# Side-chain replacements in a nanobody against peptidase inhibitor I9

The surface covered by the nanobody comprised several strands of the target, an adjoining loop and the C-terminal tail. It combined a hydrophobic patch, built around a phenylalanine and an isoleucine, with charged side chains and exposed backbone groups. The target was peptidase inhibitor I9 from Candidatus Methanoperedens nitroreducens, and its sequence here may represent a single domain.

Target sequence: MSKITEELSKKIEEAERIDPNQKIPVIVTFDPDLDISAIERAGLHIRNKFPEINAVSGTVTASAAKRISEIKGVKIIEYDSRVYAL

Starting nanobody: QVQLVESGGGLVQAGGSLRLSCAASGFTSVFAFMAWYRQAPGKEREWVAAILKSKSTTKYADSVKGRFTISRDNAKNTVYLQMNSLKPEDTAVYYCYVKDDNKYWGQGTQVTVSA

Structure prediction before any mutation:
């Protein structure tokens, strides 16, 4: 899963073991010519779009993350961890 | 109340360097998307650079690639722009922009590059 980061891979494995329907927060980065609708049809529930950097955030199941990783034009799928300012 | 405070602007000669900072206050979670825009007199505001929360993904406008570097400190909810090899055409007001569920703009900081 070269497009899926190590941290996200761990979250996917955990979800498959515990709750395959669990929604995992992610950021997907893609080639400029890829239509976001393809990512959405593969199972991304869009939260925010970042057209400047060709990225979208949202939630996926473990299976949707894998489907999205197979899309030609998807570059990276990352876990969108909660980080708080001190 | 969320506030964005830019700093680091000023007057510099061509070929020089400046480092801009933008600190977000009044917000407890880290923004997913942070960026710098700039606006020269008589021109529309243009995107300069962007960075995602993970810090692994950055992107630059073609006009600044290789000269500018964006970075962020998530613990301080702060974004930086290191500007090297400055040119007179980089003269502009530089604006910090952050986005998650809401969008916020800073007040801007003036960068002036003299020949």
């Amino acid at each position: 899963m070269s497009k899926i980061t190590e941290e996200l891979s761990k979250k996917i494995e955990e979800a498959e073991r515990i709750d395959p329907n669990q929604k995992i927060p992610v950021i997907v980065t893609f080639d400029p010519d890829l239509d976001i609708s393809a990512i959405e049809r593969a199972g991304l529930h869009i939260r925010n779009k970042f057209p400047e950097i060709n990225a979208v955030s949202g939630t996926v199941t473990a299976s949707a993350a894998k489907r999205i990783s197979e899309i030609k034009g998807v570059k990276i799928i990352e876990y969108d961890s909660r980080v708080y300012a001190l | 109340q969320v506030q964005l405070v830019e700093s680091g602007g000023g007057l510099v000669q061509a070929g020089g360097s400046l480092r801009l900072s933008c600190a977000a206050s009044g917000f407890t979670s880290v923004f997913a998307f942070m960026a710098w825009y700039r606006q020269a007199p008589g021109k529309e505001r243009e995107w300069v650079a962007a960075i995602l929360k993970s810090k692994s993904t950055t992107k630059y406008a073609d006009s600044v690639k290789g000269r500018f570097t964006i970075s962020r400190d998530n613990a301080k909810n702060t974004v930086y722009l290191q500007m090297n090899s400055l040119k007179p055409e980089d003269t502009a007001v530089y604006y910090c922009y952050v986005k998650d569920d809401n969008k916020y703009w800073g007040q801007g900081t003036q960068v002036t590059v003299s020949a």

All structures and binding changes described here were computed predictions, not experimental observations. Residues were numbered sequentially along each chain, without an antibody numbering scheme.

At the start, binder A32, F33 and K99 lay against target F50, while binder F33, A50, L52, T57 and K59 surrounded target I53. CDR1 formed backbone hydrogen bonds with the target's tail, and binder K53 and D101 made salt bridges with target D80 and R47, respectively. Each candidate was built from, and compared with, the best design so far, called the working design.

## F33→L + K53→S

This variant was predicted to bind about as well as the working design. In CDR1, leucine 33 kept contact with target F50 and I53 but not E52. In CDR2, serine 53 gave up the salt bridge with target D80 and the hydrogen bond to the S81 backbone, while removing a positive charge from beside target R82. Relief of that repulsion may have offset the losses. Neither replacement was kept.

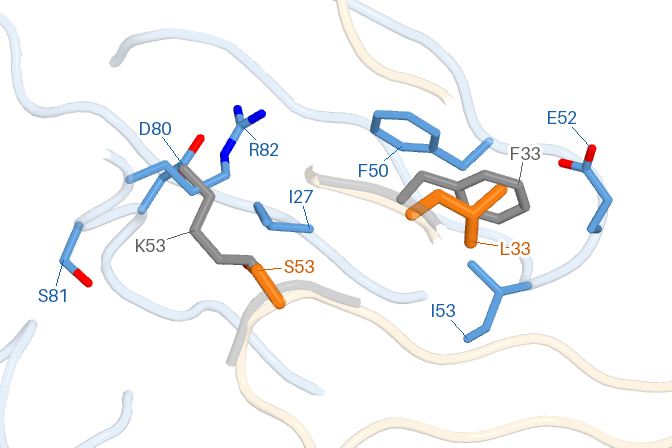
F33→L + K53→S near target F50, E52, I53, D80 and R82, with old side chains gray, new ones orange and target residues blue. Each close-up shows one of several predicted models, with close polar atoms joined by dashes; the text goes by what most predictions agree on, which may be fewer bonds.

## V30→D + S54→P

With these replacements, affinity was expected to decrease. Binder V30 had rested against target V83 and Y84 and shared a backbone hydrogen bond with V83, whereas aspartate touched only R82. Proline 54, lacking serine's hydroxyl, stayed beside target E78 without hydrogen bonding to it. Either loss could have contributed, and the pair was dropped.

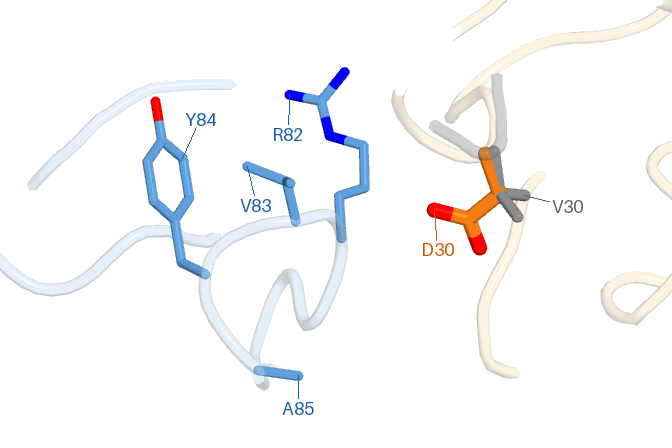
V30→D beside target R82, V83, Y84 and A85.

## T28→V + D100→K

This pair appeared to leave modelled affinity lower. Lysine 100 in CDR3 exchanged a backbone hydrogen bond to target N48 for bonds to D80 and S81, including a salt bridge with D80, which binder K53 lost. The pose shifted, and the backbone of binder residue 28 paired with target Y84 instead of A85. The new contacts apparently did not repay the rearrangement, and the working design stood.

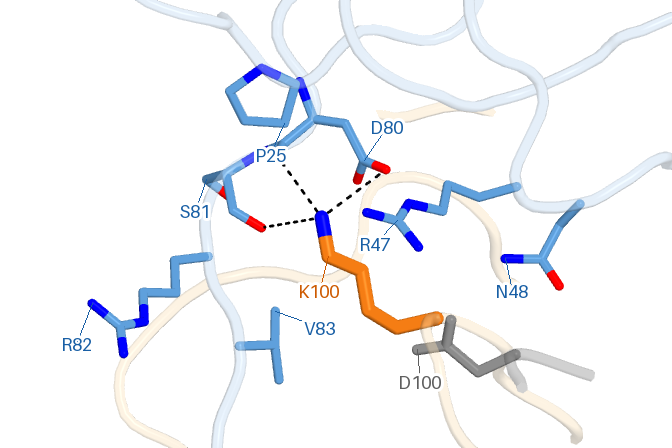
D100→K with target R47, N48, D80 and S81.

## S29→F + V30→W

The doubly aromatic variant was a weaker predicted binder than the working design and was set aside. Phenylalanine 29 touched target Y84, as serine had. Tryptophan 30 still met target V83 but lost the backbone hydrogen bond to it and the contact with Y84. The larger rings found no new partners, suggesting that this much bulk fitted poorly along the tail.

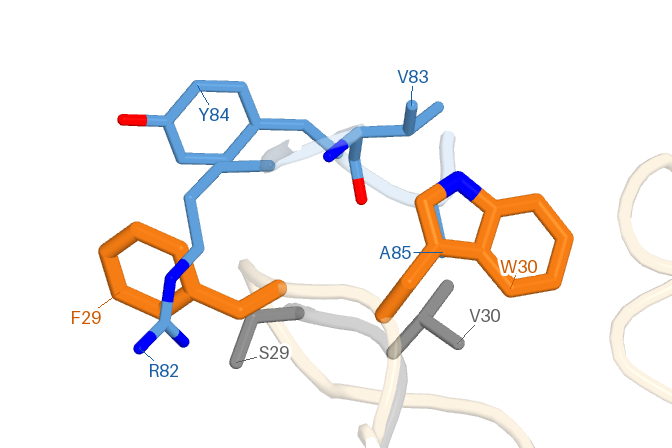
S29→F + V30→W along target R82, V83, Y84 and A85.

## K59→V

With valine at this CDR2 position, affinity was predicted to fall. Contact with target I53 survived, but valine could not replace lysine's hydrogen bond to the backbone of target E52. That loss was a plausible cause, although contacts also changed elsewhere, with binder V30 leaving target Y84 and binder T28 meeting it. Lysine was retained.

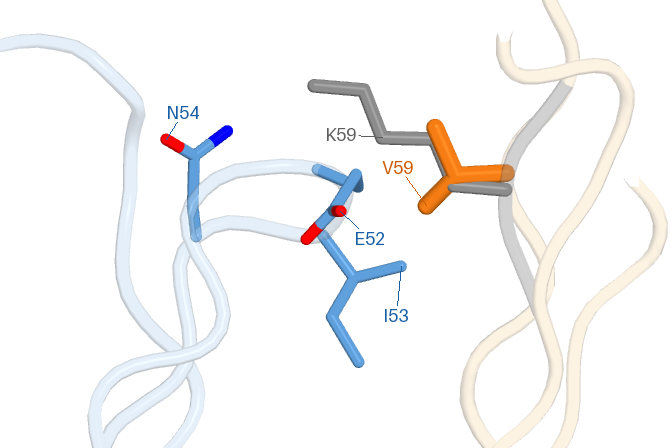
K59→V beside target E52, I53 and N54.

## F33→W + D101→G

These replacements left computed affinity far lower and were discarded. No reliable pose emerged, so the new contacts could not be read. Binder F33 had sat against target F50, E52 and I53, where tryptophan may have been too large. Glycine 101 removed the charge that had paired with target R47 and may also have loosened CDR3. The two effects could not be separated.

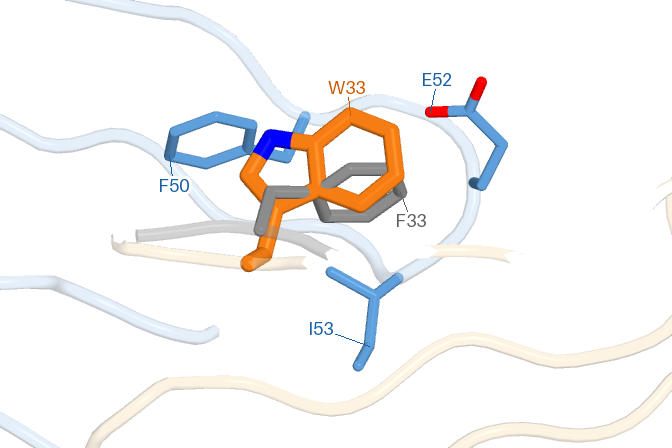
F33→W laid onto the earlier design's pose, near target F50, E52 and I53.

## L52→Y

The L52→Y variant was modelled as a weaker binder than the working design. Leucine had touched target I53 and A55, while tyrosine reached I27, F50 and I53 and hydrogen bonded to D80. However, the hydrogen bonds from binder S54 to target E78 and from binder K59 to target E52 disappeared. The ring probably gained its contacts at the expense of its CDR2 neighbors, and leucine stayed.

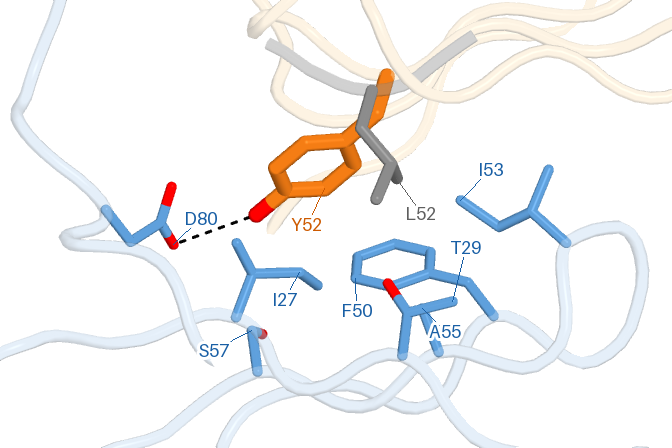
L52→Y among target I27, F50, I53, A55 and D80.

## S54→M + K99→Y

With this pair, affinity was expected to stay roughly level. Methionine 54 spread over target T5, I76 and E78, holding E78 through a backbone hydrogen bond. Tyrosine 99 remained on target F50 and bonded to N48 instead of the K49 backbone, while binder D100 lost its own bond to N48. Gains and losses seemed to balance, and the pair was not adopted.

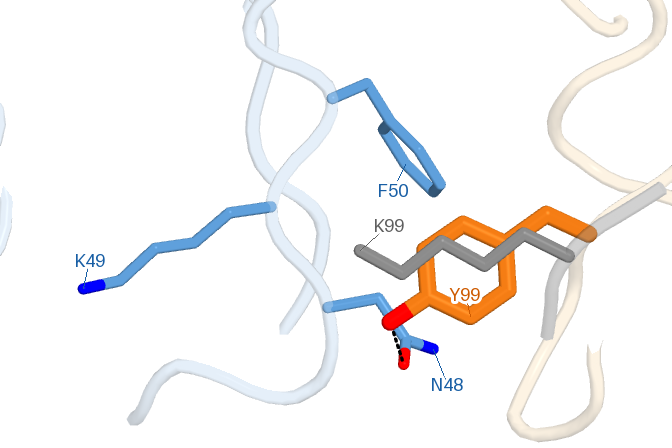
K99→Y beside target N48, K49 and F50.

## S29→P + L52→D

This combination left predicted affinity much lower and was rejected. The nanobody could not be placed with confidence, so any explanation rested on the earlier contacts. Aspartate 52 put a charge where leucine had met the nonpolar target residues I53 and A55, and burying an unpaired charge is usually costly. Proline 29 may also have distorted CDR1 beside target Y84.

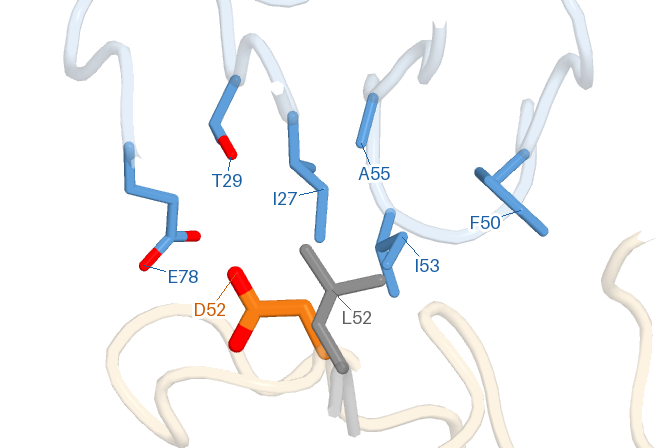
L52→D with target F50, I53, A55 and E78.

## F33→M

The F33→M variant was a stronger predicted binder than the working design. Methionine kept contact with target F50 and E52 but no longer reached I53, and binder V30 lost contact with target Y84. The contacts alone therefore did not explain the gain, although a flexible nonpolar chain may have fitted the patch more comfortably than a rigid ring. This candidate became the working design.

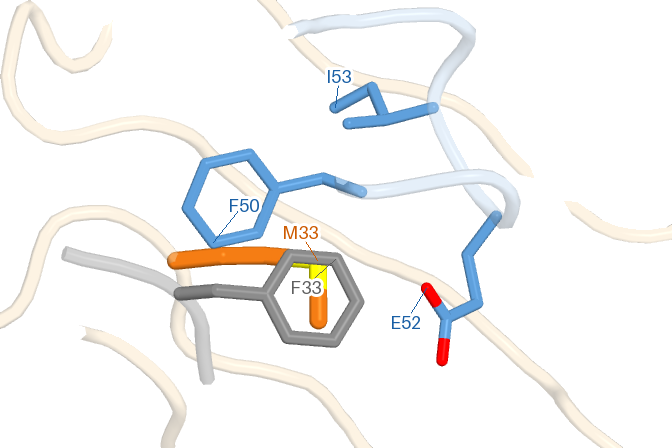
F33→M against target F50, E52 and I53.

## F27→S + K99→Q

With these replacements added, affinity was expected to increase. Glutamine 99 preserved lysine's contact with target F50 and its hydrogen bond to the K49 backbone, without carrying a positive charge near that basic residue. Serine 27 only grazed target A85, where phenylalanine had had no steady partner.

Elsewhere, binder T28 and A75 gained backbone hydrogen bonds with target A85 and L86, and binder K53 met target V83 and no longer lay close to R82. Binder L52 lost contact with target A55, and binder D100 lost a salt bridge with target R82. Better seating of the tail may have explained the gain, but neither replacement could be credited alone. Both were carried forward.

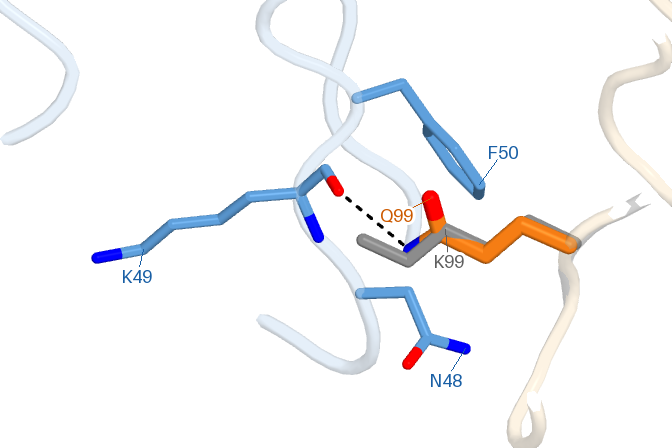
K99→Q beside target N48, K49 and F50.

## V30→P + T57→V

This pair seemed to leave computed affinity about where it was. Proline 30, which has no backbone NH, lost the hydrogen bond with target V83 but lay against V83 and Y84. Binder T28 and A75 also lost their backbone bonds to the tail, while binder S27 gained one to target Y84. Valine 57 touched target I53, as threonine had. The tail apparently tolerated another arrangement, but the working design was unchanged.

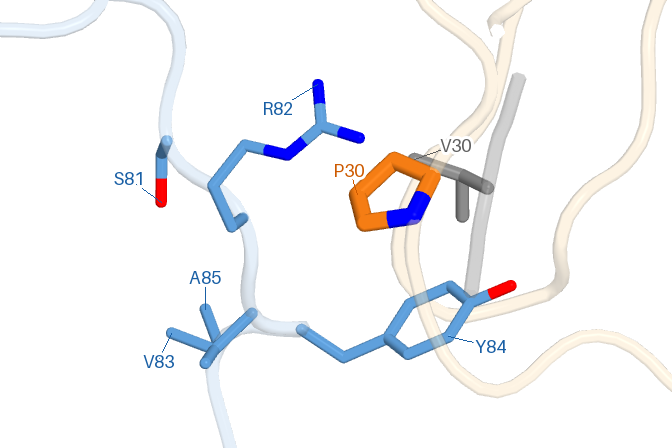
V30→P along target R82, V83, Y84 and A85.

## S54→E

The S54→E variant was predicted to bind more weakly than the working design. Glutamate hydrogen bonded to target T5 and held E78 through a backbone bond, but it brought a negative charge close to target E7 and E78. Repulsion seemed a likelier cause than size, since uncharged methionine had been tolerated here in a paired candidate. Serine was kept.

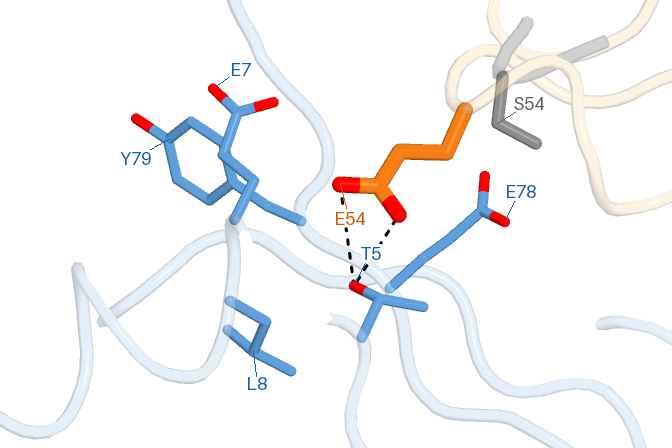
S54→E near target T5, E7 and E78.

## K59→L + Q99→L

With leucine at both positions, affinity was predicted to drop sharply. No dependable pose was obtained, and the candidate was dropped. In the working design, binder K59 had hydrogen bonded to target N54 and the E52 backbone, and binder Q99 to the target K49 backbone. Leucine side chains could make none of these bonds, which suggested that nonpolar contact alone was insufficient at one or both sites.

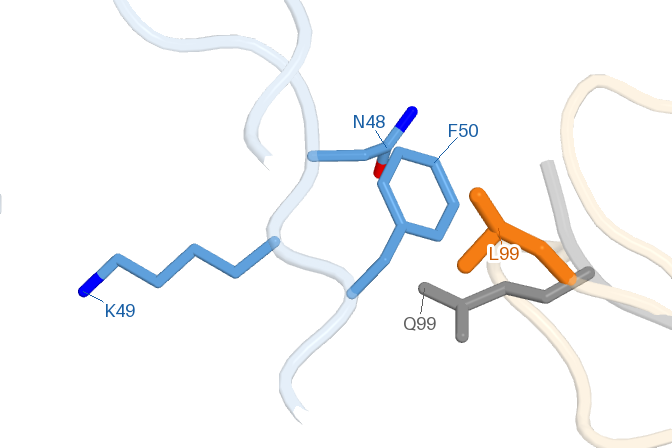
Q99→L laid onto the earlier design's pose, near target N48, K49 and F50.

## I51→S + T58→H

These CDR2 replacements left modelled affinity lower and were not kept. Both positions only brushed target I53, before and after, so their direct contacts did not explain the result. Binder K53 lost contact with target V83, and binder V30 gained one with Y84. An indirect effect on loop shape was possible, because this isoleucine usually faces a nanobody's core.

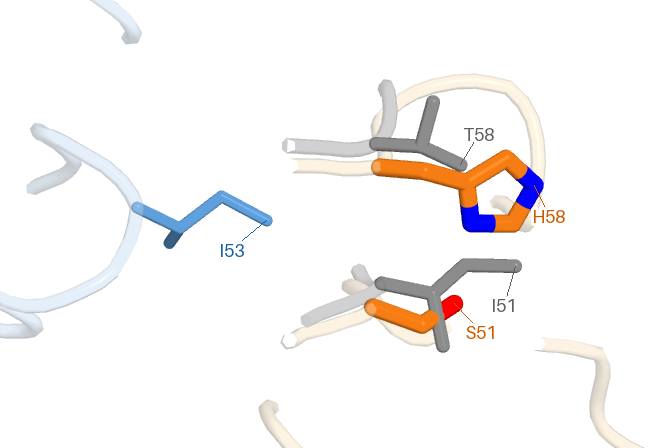
I51→S + T58→H near target I53.

## T28→S + M33→F

This variant was a weaker predicted binder than the working design. Serine 28 kept the backbone hydrogen bond with target A85. Phenylalanine 33 regained contact with target I53, but binder Q99 lost its bond to the target K49 backbone, and binder D100 came near the like-charged target D80. The result agreed with the earlier preference for methionine, although T28→S may have contributed. Neither replacement was adopted.

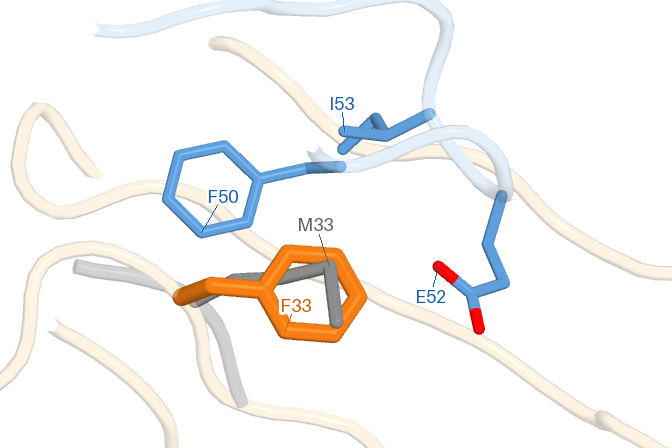
M33→F against target F50, E52 and I53.

## A32→T + T57→V

With this pair, affinity was expected to rise. Threonine 32 stayed on target F50 and valine 57 on target I53, while binder M33 now reached I53 as well. A little more bulk at 32 and a methyl in place of a hydroxyl at 57 may have tightened the fit around the hydrophobic patch. T57→V had also appeared in a neutral pair, but neither replacement was tested alone. Both were kept.

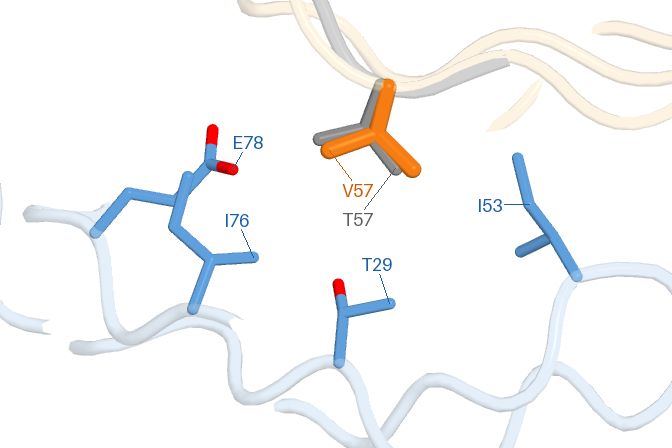
T57→V among target T29, I53, I76 and E78.

## F27→S + A32→T + F33→M + T57→V + K99→Q

The last working design was the best overall and carried these five replacements. It was predicted to bind far better than the starting nanobody, and its interface was modelled with confidence.

Final nanobody: QVQLVESGGGLVQAGGSLRLSCAASGSTSVFTMMAWYRQAPGKEREWVAAILKSKSVTKYADSVKGRFTISRDNAKNTVYLQMNSLKPEDTAVYYCYVQDDNKYWGQGTQVTVSA

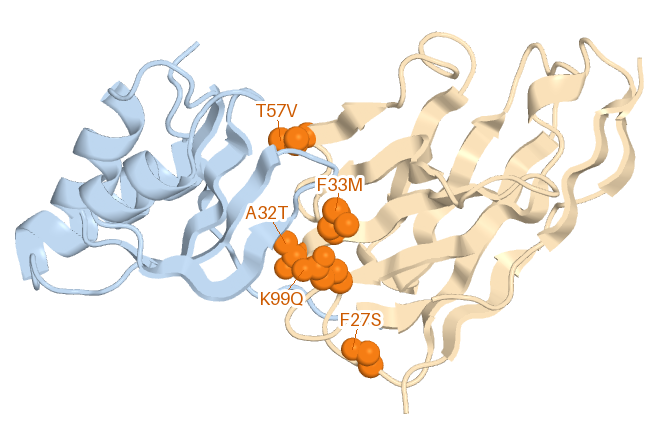
The whole final complex, with the target pale blue, the binder pale orange and side chains that differ from the start as orange spheres.

## What the predictions favored

The predictions favored moderately sized, mostly nonpolar side chains over target F50 and I53, supplied by binder T32, M33, A50, L52 and V57. Methionine at 33 was the only gain traced to a single replacement. Leucine suited position 52 better than tyrosine, even though tyrosine touched more of the target.

Around that patch, they favored side chains able to donate hydrogen bonds: lysine at binder 59 for the target E52 backbone, glutamine at 99 for the target K49 backbone, and uncharged serine at 54 for target E78. Binder T28, V30 and A75 held the target's tail through backbone bonds, although a candidate with proline at 30 did about as well without them. Binder Y37 and W47 met target E52 but were never varied, and the salt bridge from binder K53 appeared dispensable in one pair.

The clearest things to avoid were a negative charge at binder 54, a bulky ring at 52 and a purely nonpolar side chain at 59. Paired replacements argued less directly against aspartate at 30 or 52, tryptophan at 30 or 33, leucine at 99, and removal of the acidic side chains at 100 and 101.